# Binding an acidic face of RraB

A single tryptophan sits on a strand of RraB, a ribonuclease E inhibitor from Pseudoalteromonas, in a site that mixes aromatic rings with many acidic side chains. A 67-residue minibinder lays its first strand alongside this one and sets two helices against the neighbouring surface.

Target: MMEEFPNDDDGRTLKELAQYGIKTGSKIDIEFYCYAKDLTTAKSICDEKFVSDNYETDIFENEEADSSLESISVYFKKNVILNYENVINEQLELNRILSEFGTKCDGWGALIDSPNS

Starting binder: EVIYIFPSSKYPNARIPLSEIVDKPDQTEKELRKKILEVTASNGLIIDKNMLRRLVYVAKKYQKRLQ

Here is the predicted structure of the unmutated complex.
């Protein structure tokens, strides 16, 4: 049943994806996020074997001078079989690695093409 | 239309219409930020700096796809 989603942020997002036709069990690209304290840390995170083996990574630095944040954005893209357990487990595994770098997974998201336009 | 969907306790059923944000292939980061704020405000969403940064990144990725 599509209504088997837990009532938390991740479960509600899965319900929304299902409403756009991306059901539990589908394969989609999702991205997870963290913020590293500096570029050296961001690169070290991307070089971790678990990370490089499992994700396409990217590092984003704002080019706008007046938008200086104290941290560097790191992105982790993976094609997943979409379900609650997988979404939770990916975040847990990332957090185990990221904790060694003083950070944590700050969420996830997905880009979808919607026929509802 | 292309939509970005993400977990949020602030925005139940959070979704951002990227097709409305990226309307030409050469928008600068500054132009994308202004459009993001305009579109999110029009949808009743108040986003913080970290979400803005994430949306700029996502918009830039979509912009590259259009090329």
């Amino acid at each position: 049943m599509m209504e088997e989603f837990p009532n938390d942020d991740d479960g509600r997002t899965l319900k929304e994806l299902a409403q756009y036709g991306i059901k539990t069990g589908s394969k989609i690209d999702i991205e997870f996020y963290c913020y590293a304290k500096d570029l050296t840390t961001a690169k070290s995170i991307c070089d971790e074997k678990f990370v490089s083996d499992n994700y396409e990574t990217d590092i984003f630095e704002n080019e706008e001078a007046d938008s200086s944040l104290e941290s560097i954005s790191v992105y982790f893209k993976k094609n997943v079989i979409l379900n609650y357990e997988n979404v939770i487990n990916e975040q847990l595994e990332l957090n185990r690695i990221l904790s060694e770098f003083g950070t944590k997974c700050d969420g996830w998201g997905a880009l979808i093409d919607s026929p509802n336009s | 239309e292309v939509i970005y969907i993400f977990p949020s306790s602030k925005y139940p059923n959070a979704r951002i219409p990227l097709s409305e944000i990226v309307d030409k292939p050469d928008q600068t980061e500054k132009e994308l930020r202004k459009k993001i704020l305009e579109v999110t405000a029009s949808n009743g969403l108040i986003i913080d700096k970290n979400m803005l940064r994430r949306l700029v990144y996502v918009a830039k990725k979509y912009q590259k796809r259009l090329q």

All structures and outcomes here come from computer modelling, and none has been tested experimentally. Each mutant is made from, and compared with, the best design so far, called the reference. Target residues are written as W108, while "position" always means a binder residue.

## Mutant 1

Problem: The mutations are E to Q at position 1, Y to F at 4, I to P at 46 and N to K at 50. The glutamate meets S114 and S117, the tyrosine hydrogen-bonds to Y33 and lies along G109 to L111, the isoleucine has no lasting contact, and the asparagine touches Y35. How does the mutant fare?

Solution: Predicted binding is improved, and this becomes the reference. Phenylalanine keeps the packing, while Y33 now bonds to the arginine at position 54. Added positive charge may suit this acidic target, though no mutation is isolated.

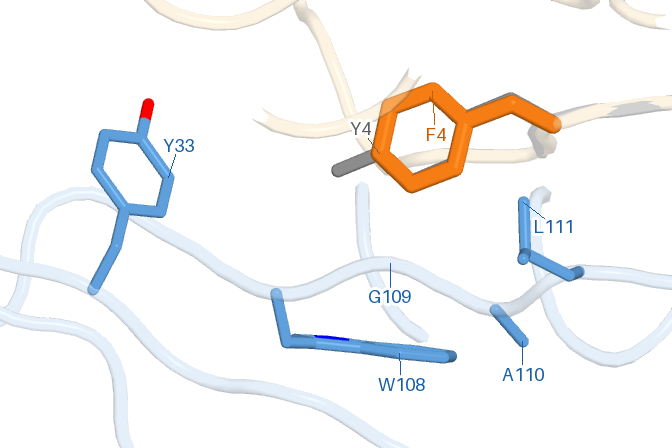
Y to F at position 4 near Y33 and W108 to L111, with the old side chain gray, the new one orange and the target blue. The close-ups each come from a single predicted structure, whose polar contacts are dashed; some don't hold up in repeat predictions, and the text doesn't count them.

## Mutant 2

Problem: What follows from I to V at position 5 and F to L at 6? The isoleucine nestles among E16, L17, Y20 and I112; the phenylalanine only grazes T13, W108 and G109.

Solution: Predicted affinity falls sharply. Leucine grazes the same residues, but valine no longer reaches Y20, probably leaving the pocket underfilled.

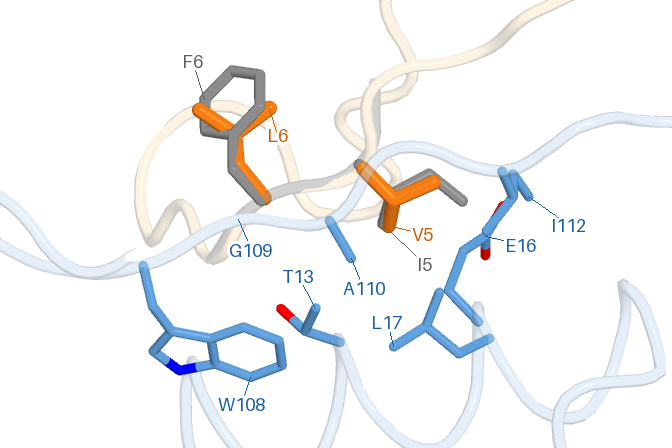
I to V at position 5 and F to L at 6, with L17, W108 and I112.

## Mutant 3

Problem: Take L to A at position 18, R to E at 33, R to L at 53 and Y to A at 57. The old residues respectively touch L111, brush E64, bond to the E70 and S71 backbone, and bond to E31 and D58 while covering F60 and Y75. What happens?

Solution: Computed binding goes far down, and the model cannot place the binder reliably. Stripping both polar anchors from the second helix is a plausible cause.

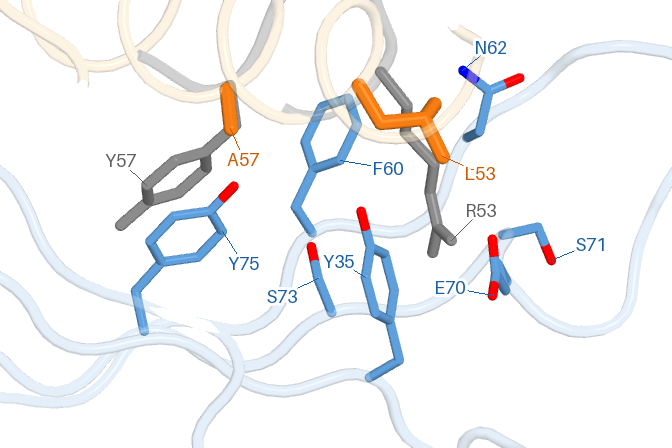
R to L at position 53 and Y to A at 57, with F60, S71 and Y75.

## Mutant 4

Problem: Position 33, which skims E64, goes from R to F. Position 53, which lies across Y35, F60 and N62, goes from R to E. What is the effect?

Solution: The pair is predicted to impair binding severely. Phenylalanine finds no stable partner, and glutamate meets only L69 and S71. A negative charge likely sits poorly beside the target's acidic loop.

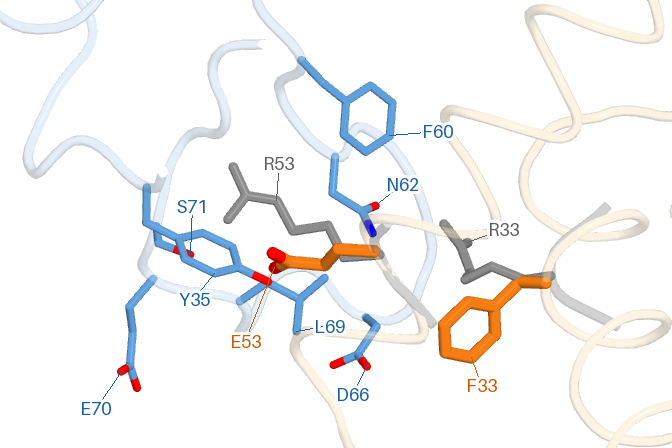
R to E at position 53 and R to F at 33, with F60, L69 and S71.

## Mutant 5

Problem: Consider E to F at position 29 and R to K at 53. The glutamate bonds to the backbone of E63, close to its like charge; the arginine reaches from Y35 to S71. How does this compare?

Solution: Predicted binding is essentially unchanged, so the reference stays. Phenylalanine rests on F60 and E63, while lysine keeps just its bond to the S71 backbone. Relief of repulsion may offset the lost packing.

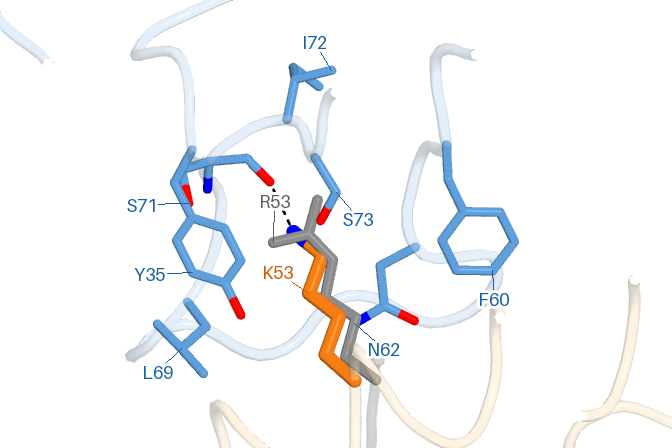
R to K at position 53, with Y35, F60 and S71.

## Mutant 6

Problem: What comes of P to K at position 7 and E to R at 29? The proline lies against D9, T13 and W108, and the glutamate against E63.

Solution: Predicted affinity rises, and both mutations are carried forward. Lysine forms a salt bridge with D10 and pairs its backbone with W108, helped by the amide hydrogen that proline lacks. Arginine bridges to E63 and D66, apparently turning repulsion into attraction. Either or both may be responsible.

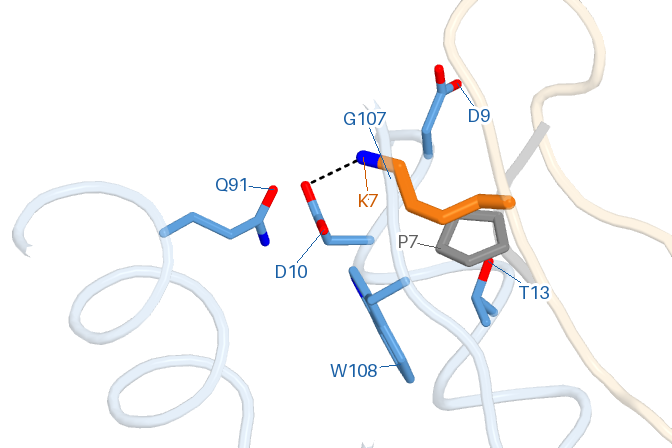
P to K at position 7, with D9, D10 and W108.

## Mutant 7

Problem: This mutant has K to R at position 7, L to I at 18, S to T at 19 and R to P at 54. The lysine binds D10, the leucine touches L111, the serine has no regular partner, and the arginine bonds to Y33 and the W108 backbone. What is the outcome?

Solution: The modelled interface deteriorates greatly. Positions 7 and 18 keep their main partners, but proline trades the hydrogen bonds for packing on Y35 and Y75. It may also distort its helix, making it the chief suspect.

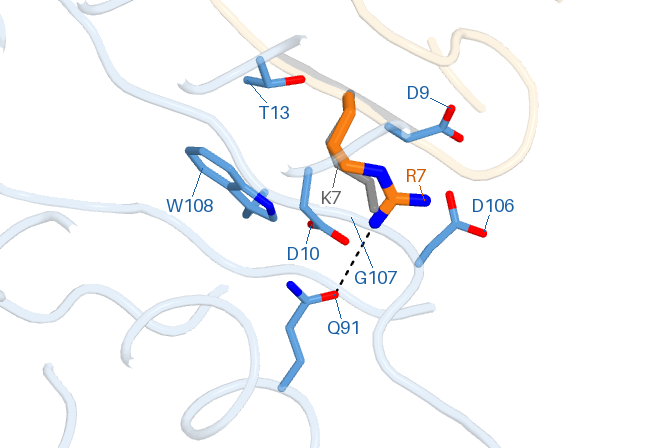
K to R at position 7, with D10, Q91 and W108.

## Mutant 8

Problem: Position 1, backbone-paired with S114, changes from Q to M. Position 29, bridging E63 and D66, changes from R to N. What results?

Solution: Computed binding goes down. Methionine keeps the pairing, but asparagine hardly reaches E63, so the missing salt bridges are the likelier cause.

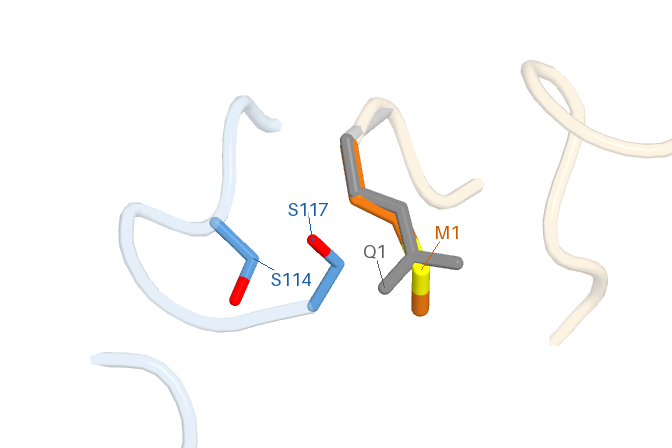
Q to M at position 1, with S114 and S117.

## Mutant 9

Problem: Try I to V at position 3, I to L at 5, F to Y at 6 and R to Y at 29. Both isoleucines touch Y20, the phenylalanine skims W108, and the arginine holds E63 and D66. How does binding respond?

Solution: Predicted binding is much reduced. The strand stays paired, but tyrosine at 29 forms no salt bridges, and the arginine at 15 loses its packing on E16 and Y20. Several losses may add up.

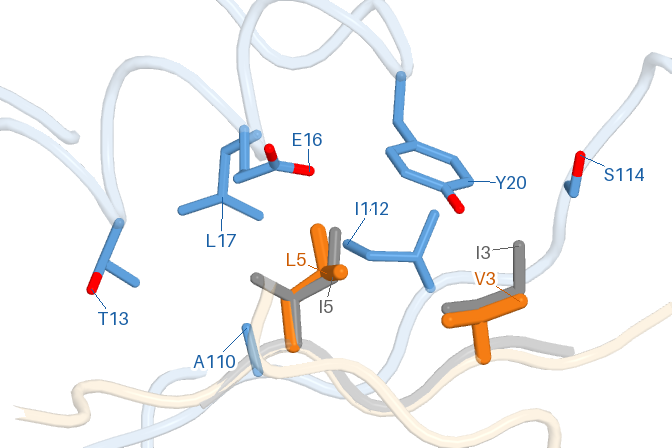
I to L at position 5 and I to V at 3, with L17, Y20 and I112.

## Mutant 10

Problem: What about F to L at position 6, K to R at 7, L to I at 18 and K to M at 50? The old residues respectively brush W108, bridge to D10, touch L111 and lean on Y35.

Solution: Computed binding holds about level, and the reference stands. Those contacts all survive, and methionine adds L69. This tolerance points toward valine as the problem in mutant 2, and proline in mutant 7.

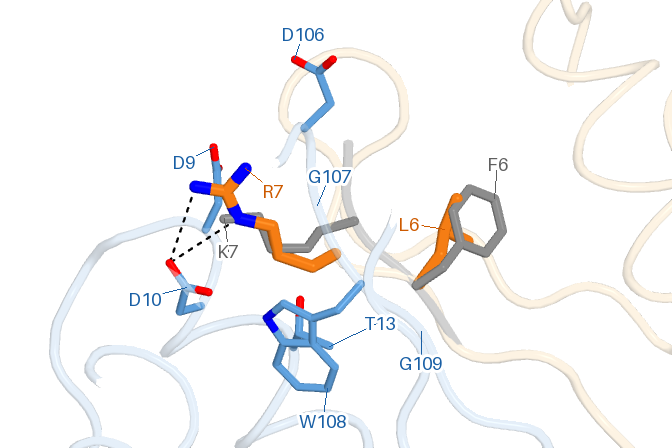
K to R at position 7 and F to L at 6, with D10, T13 and W108.

## Mutant 11

Problem: The mutations are P to G at position 12, which meets D9 and T13, and L to M at 18, which meets L111. What do they do?

Solution: The modelled interface improves, giving a new reference. Methionine stays on L111 and glycine scarcely touches D9, but the asparagine at 13 now engages R12 and T13. A more flexible loop may let this neighbour settle, although methionine could contribute.

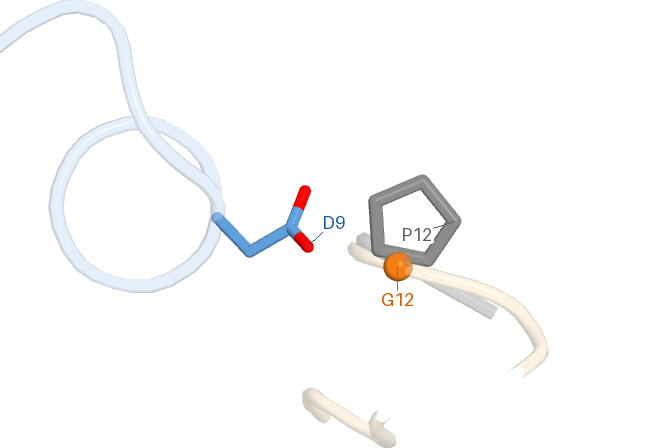
P to G at position 12, with D9.

## Mutant 12

Problem: Combine F to P at position 6, S to T at 8, R to Q at 53 and Y to V at 57. The first two only graze the target; the arginine bonds to N62, S71 and S73, and the tyrosine to E31. What is predicted?

Solution: Predicted affinity drops steeply. Glutamine bonds only to the E70 backbone, and valine keeps F60 and Y75 but loses E31. The shorter side chains probably weaken the helix's hold, and proline may disturb the strand.

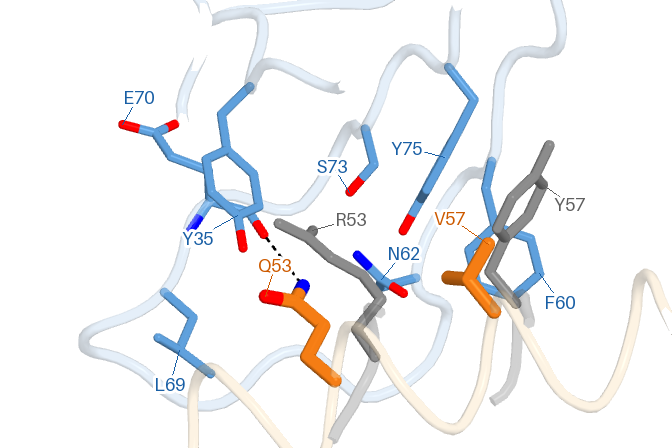
R to Q at position 53 and Y to V at 57, with F60, N62 and Y75.

## Mutant 13

Problem: Make Q to R at position 1, R to K at 33, R to L at 53 and Y to E at 57. The old residues respectively pair with S114, bridge to E63, bond to N62, S71 and S73, and bond to E31. Which way does binding move?

Solution: Predicted binding is reduced. The S114 pairing persists and lysine switches to E64, but leucine merely touches N62 and glutamate loses E31. The hydrogen bonds lost at 53 and 57 probably matter most.

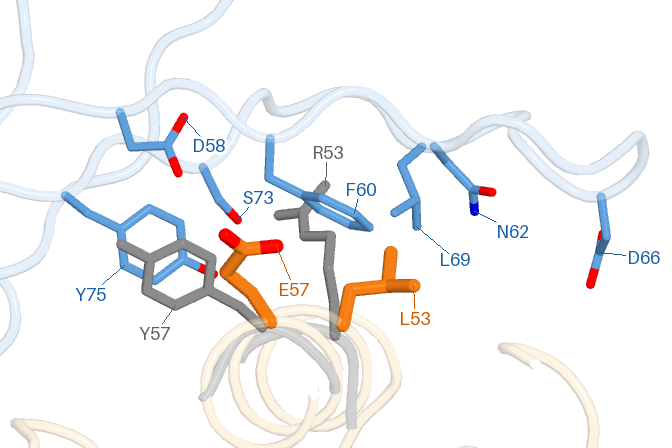
R to L at position 53 and Y to E at 57, with F60, N62 and Y75.

## Mutant 14

Problem: How do I to H at position 3 and R to Q at 29 perform? The isoleucine touches Y20 and S114, and the arginine pairs with E63 and D66.

Solution: They are predicted to impair binding. Histidine retains Y20, while glutamine simply rests against E63. As in mutant 8, a neutral amide seems a poor substitute for the charge.

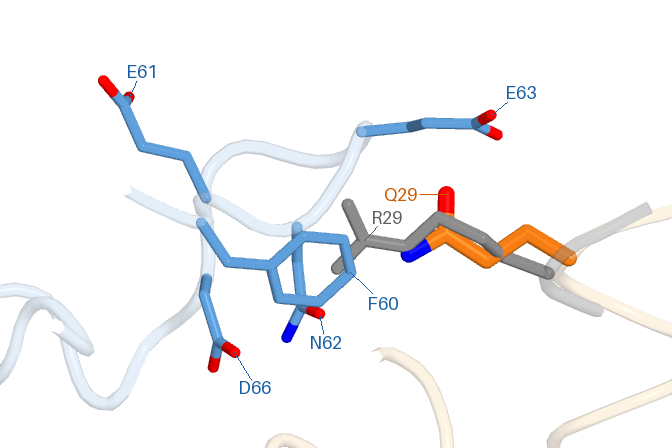
R to Q at position 29, with F60, E63 and D66.

## Mutant 15

Problem: Position 13, bonded to T13 and E16, goes from N to S. Position 54, bonded to Y33 and the W108 backbone, goes from R to L. What follows?

Solution: Predicted affinity falls. Serine keeps T13 but loses E16; leucine lies against Y33 and Y75 without hydrogen bonds. Packing alone appears insufficient, though the two effects cannot be separated.

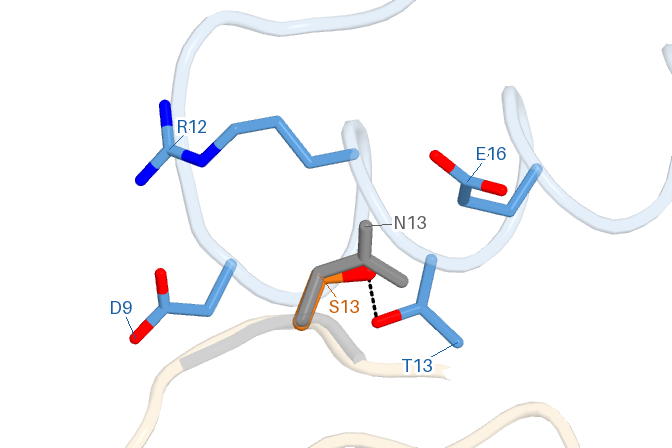
N to S at position 13, with R12, T13 and E16.

## Mutant 16

Problem: Take Q to P at position 1, N to L at 13, R to Q at 29 and R to S at 53. Their respective partners include S114, T13 and E16, E63 and D66, and N62, S71 and S73. What happens?

Solution: Computed binding goes down heavily. Proline still pairs with S114, but leucine forms no hydrogen bonds, glutamine no salt bridges, and serine hardly reaches the target. Losing several polar anchors together likely explains the size of the drop.

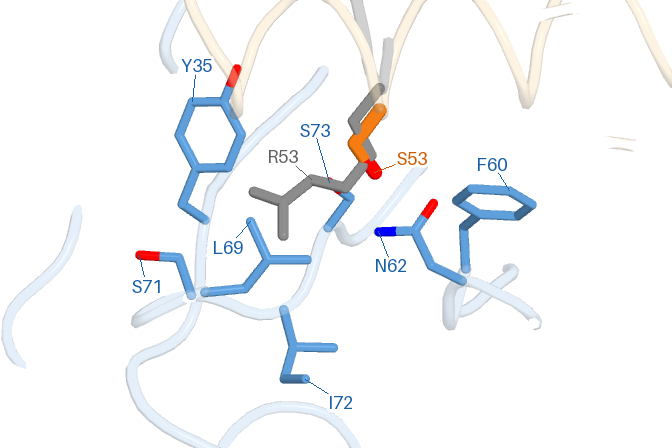
R to S at position 53, with F60, N62 and S73.

## Mutant 17

Problem: What is the effect of Q to Y at position 1, paired with S114, and I to L at 5, seated among E16, L17, Y20 and I112?

Solution: The modelled interface deteriorates. Both new residues keep those partners, so their contacts do not explain it. Positions 13 and 15 lose some hold on E16, perhaps because leucine's shape shifts the local fit.

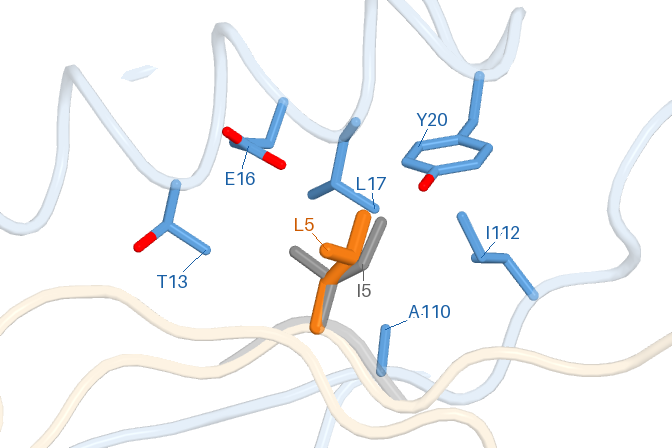
I to L at position 5, with E16, L17, Y20 and I112.

## Mutant 18

Problem: Position 29, bridging E63 and D66, changes from R to W. Position 61, bridging D58 near the like charge of K77, changes from K to R. How does the mutant compare?

Solution: Predicted binding is reduced. The new arginine switches to E31, while tryptophan touches F60 and hydrogen-bonds to E63. Its ring probably cannot make up for the lost charge.

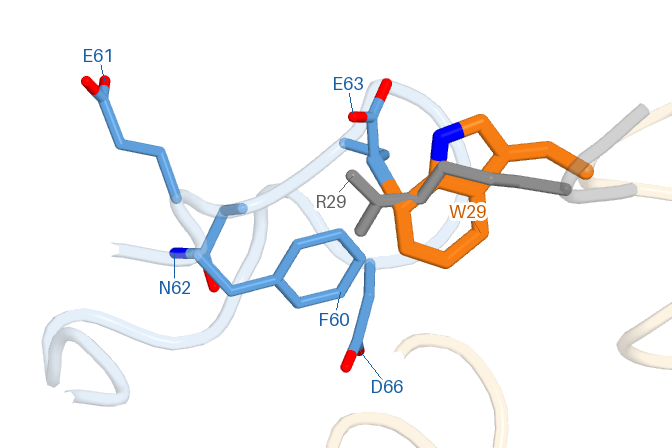
R to W at position 29, with F60, E63 and D66.

## What the target wants

The best design is mutant 11, which includes the mutations of mutants 1 and 6 and is predicted to bind far better than the start.

Final binder: QVIFIFKSSKYGNARIPMSEIVDKPDQTRKELRKKILEVTASNGLPIDKKMLRRLVYVAKKYQKRLQ

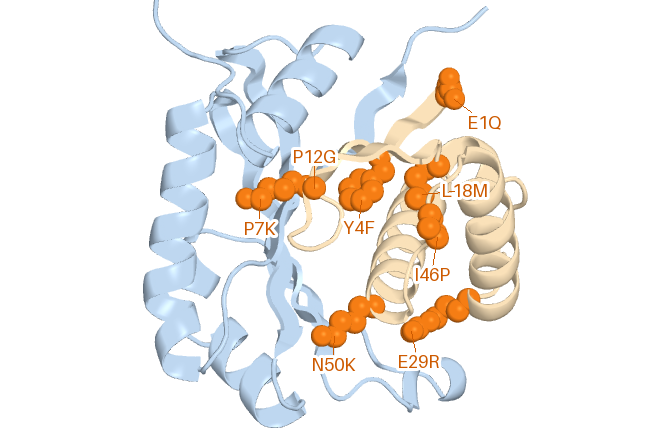
The final complex, with the target pale blue, the binder pale orange and side chains that differ from the start as orange spheres.

The predictions favor a first strand whose backbone pairs with W108, A110, I112 and S114. It works best with isoleucine at positions 3 and 5 against Y20, phenylalanine at 4 over G109 to L111, and lysine or arginine at 7 for D10. Nearby, glycine at 12 accompanies an asparagine at 13 that bonds to T13 and E16, and a nonpolar residue at 18 covers L111.

On the helices, they favor arginine at 29 for E63 and D66, arginine at 53 for N62, S71 and S73, arginine at 54 for Y33 and the W108 backbone, and tyrosine at 57 for E31, F60 and Y75.

They argue against acidic residues facing the acidic loop, neutral replacements for these arginines, valine or leucine at 5, and proline at 54. Because every mutant combines mutations, each preference remains an inference.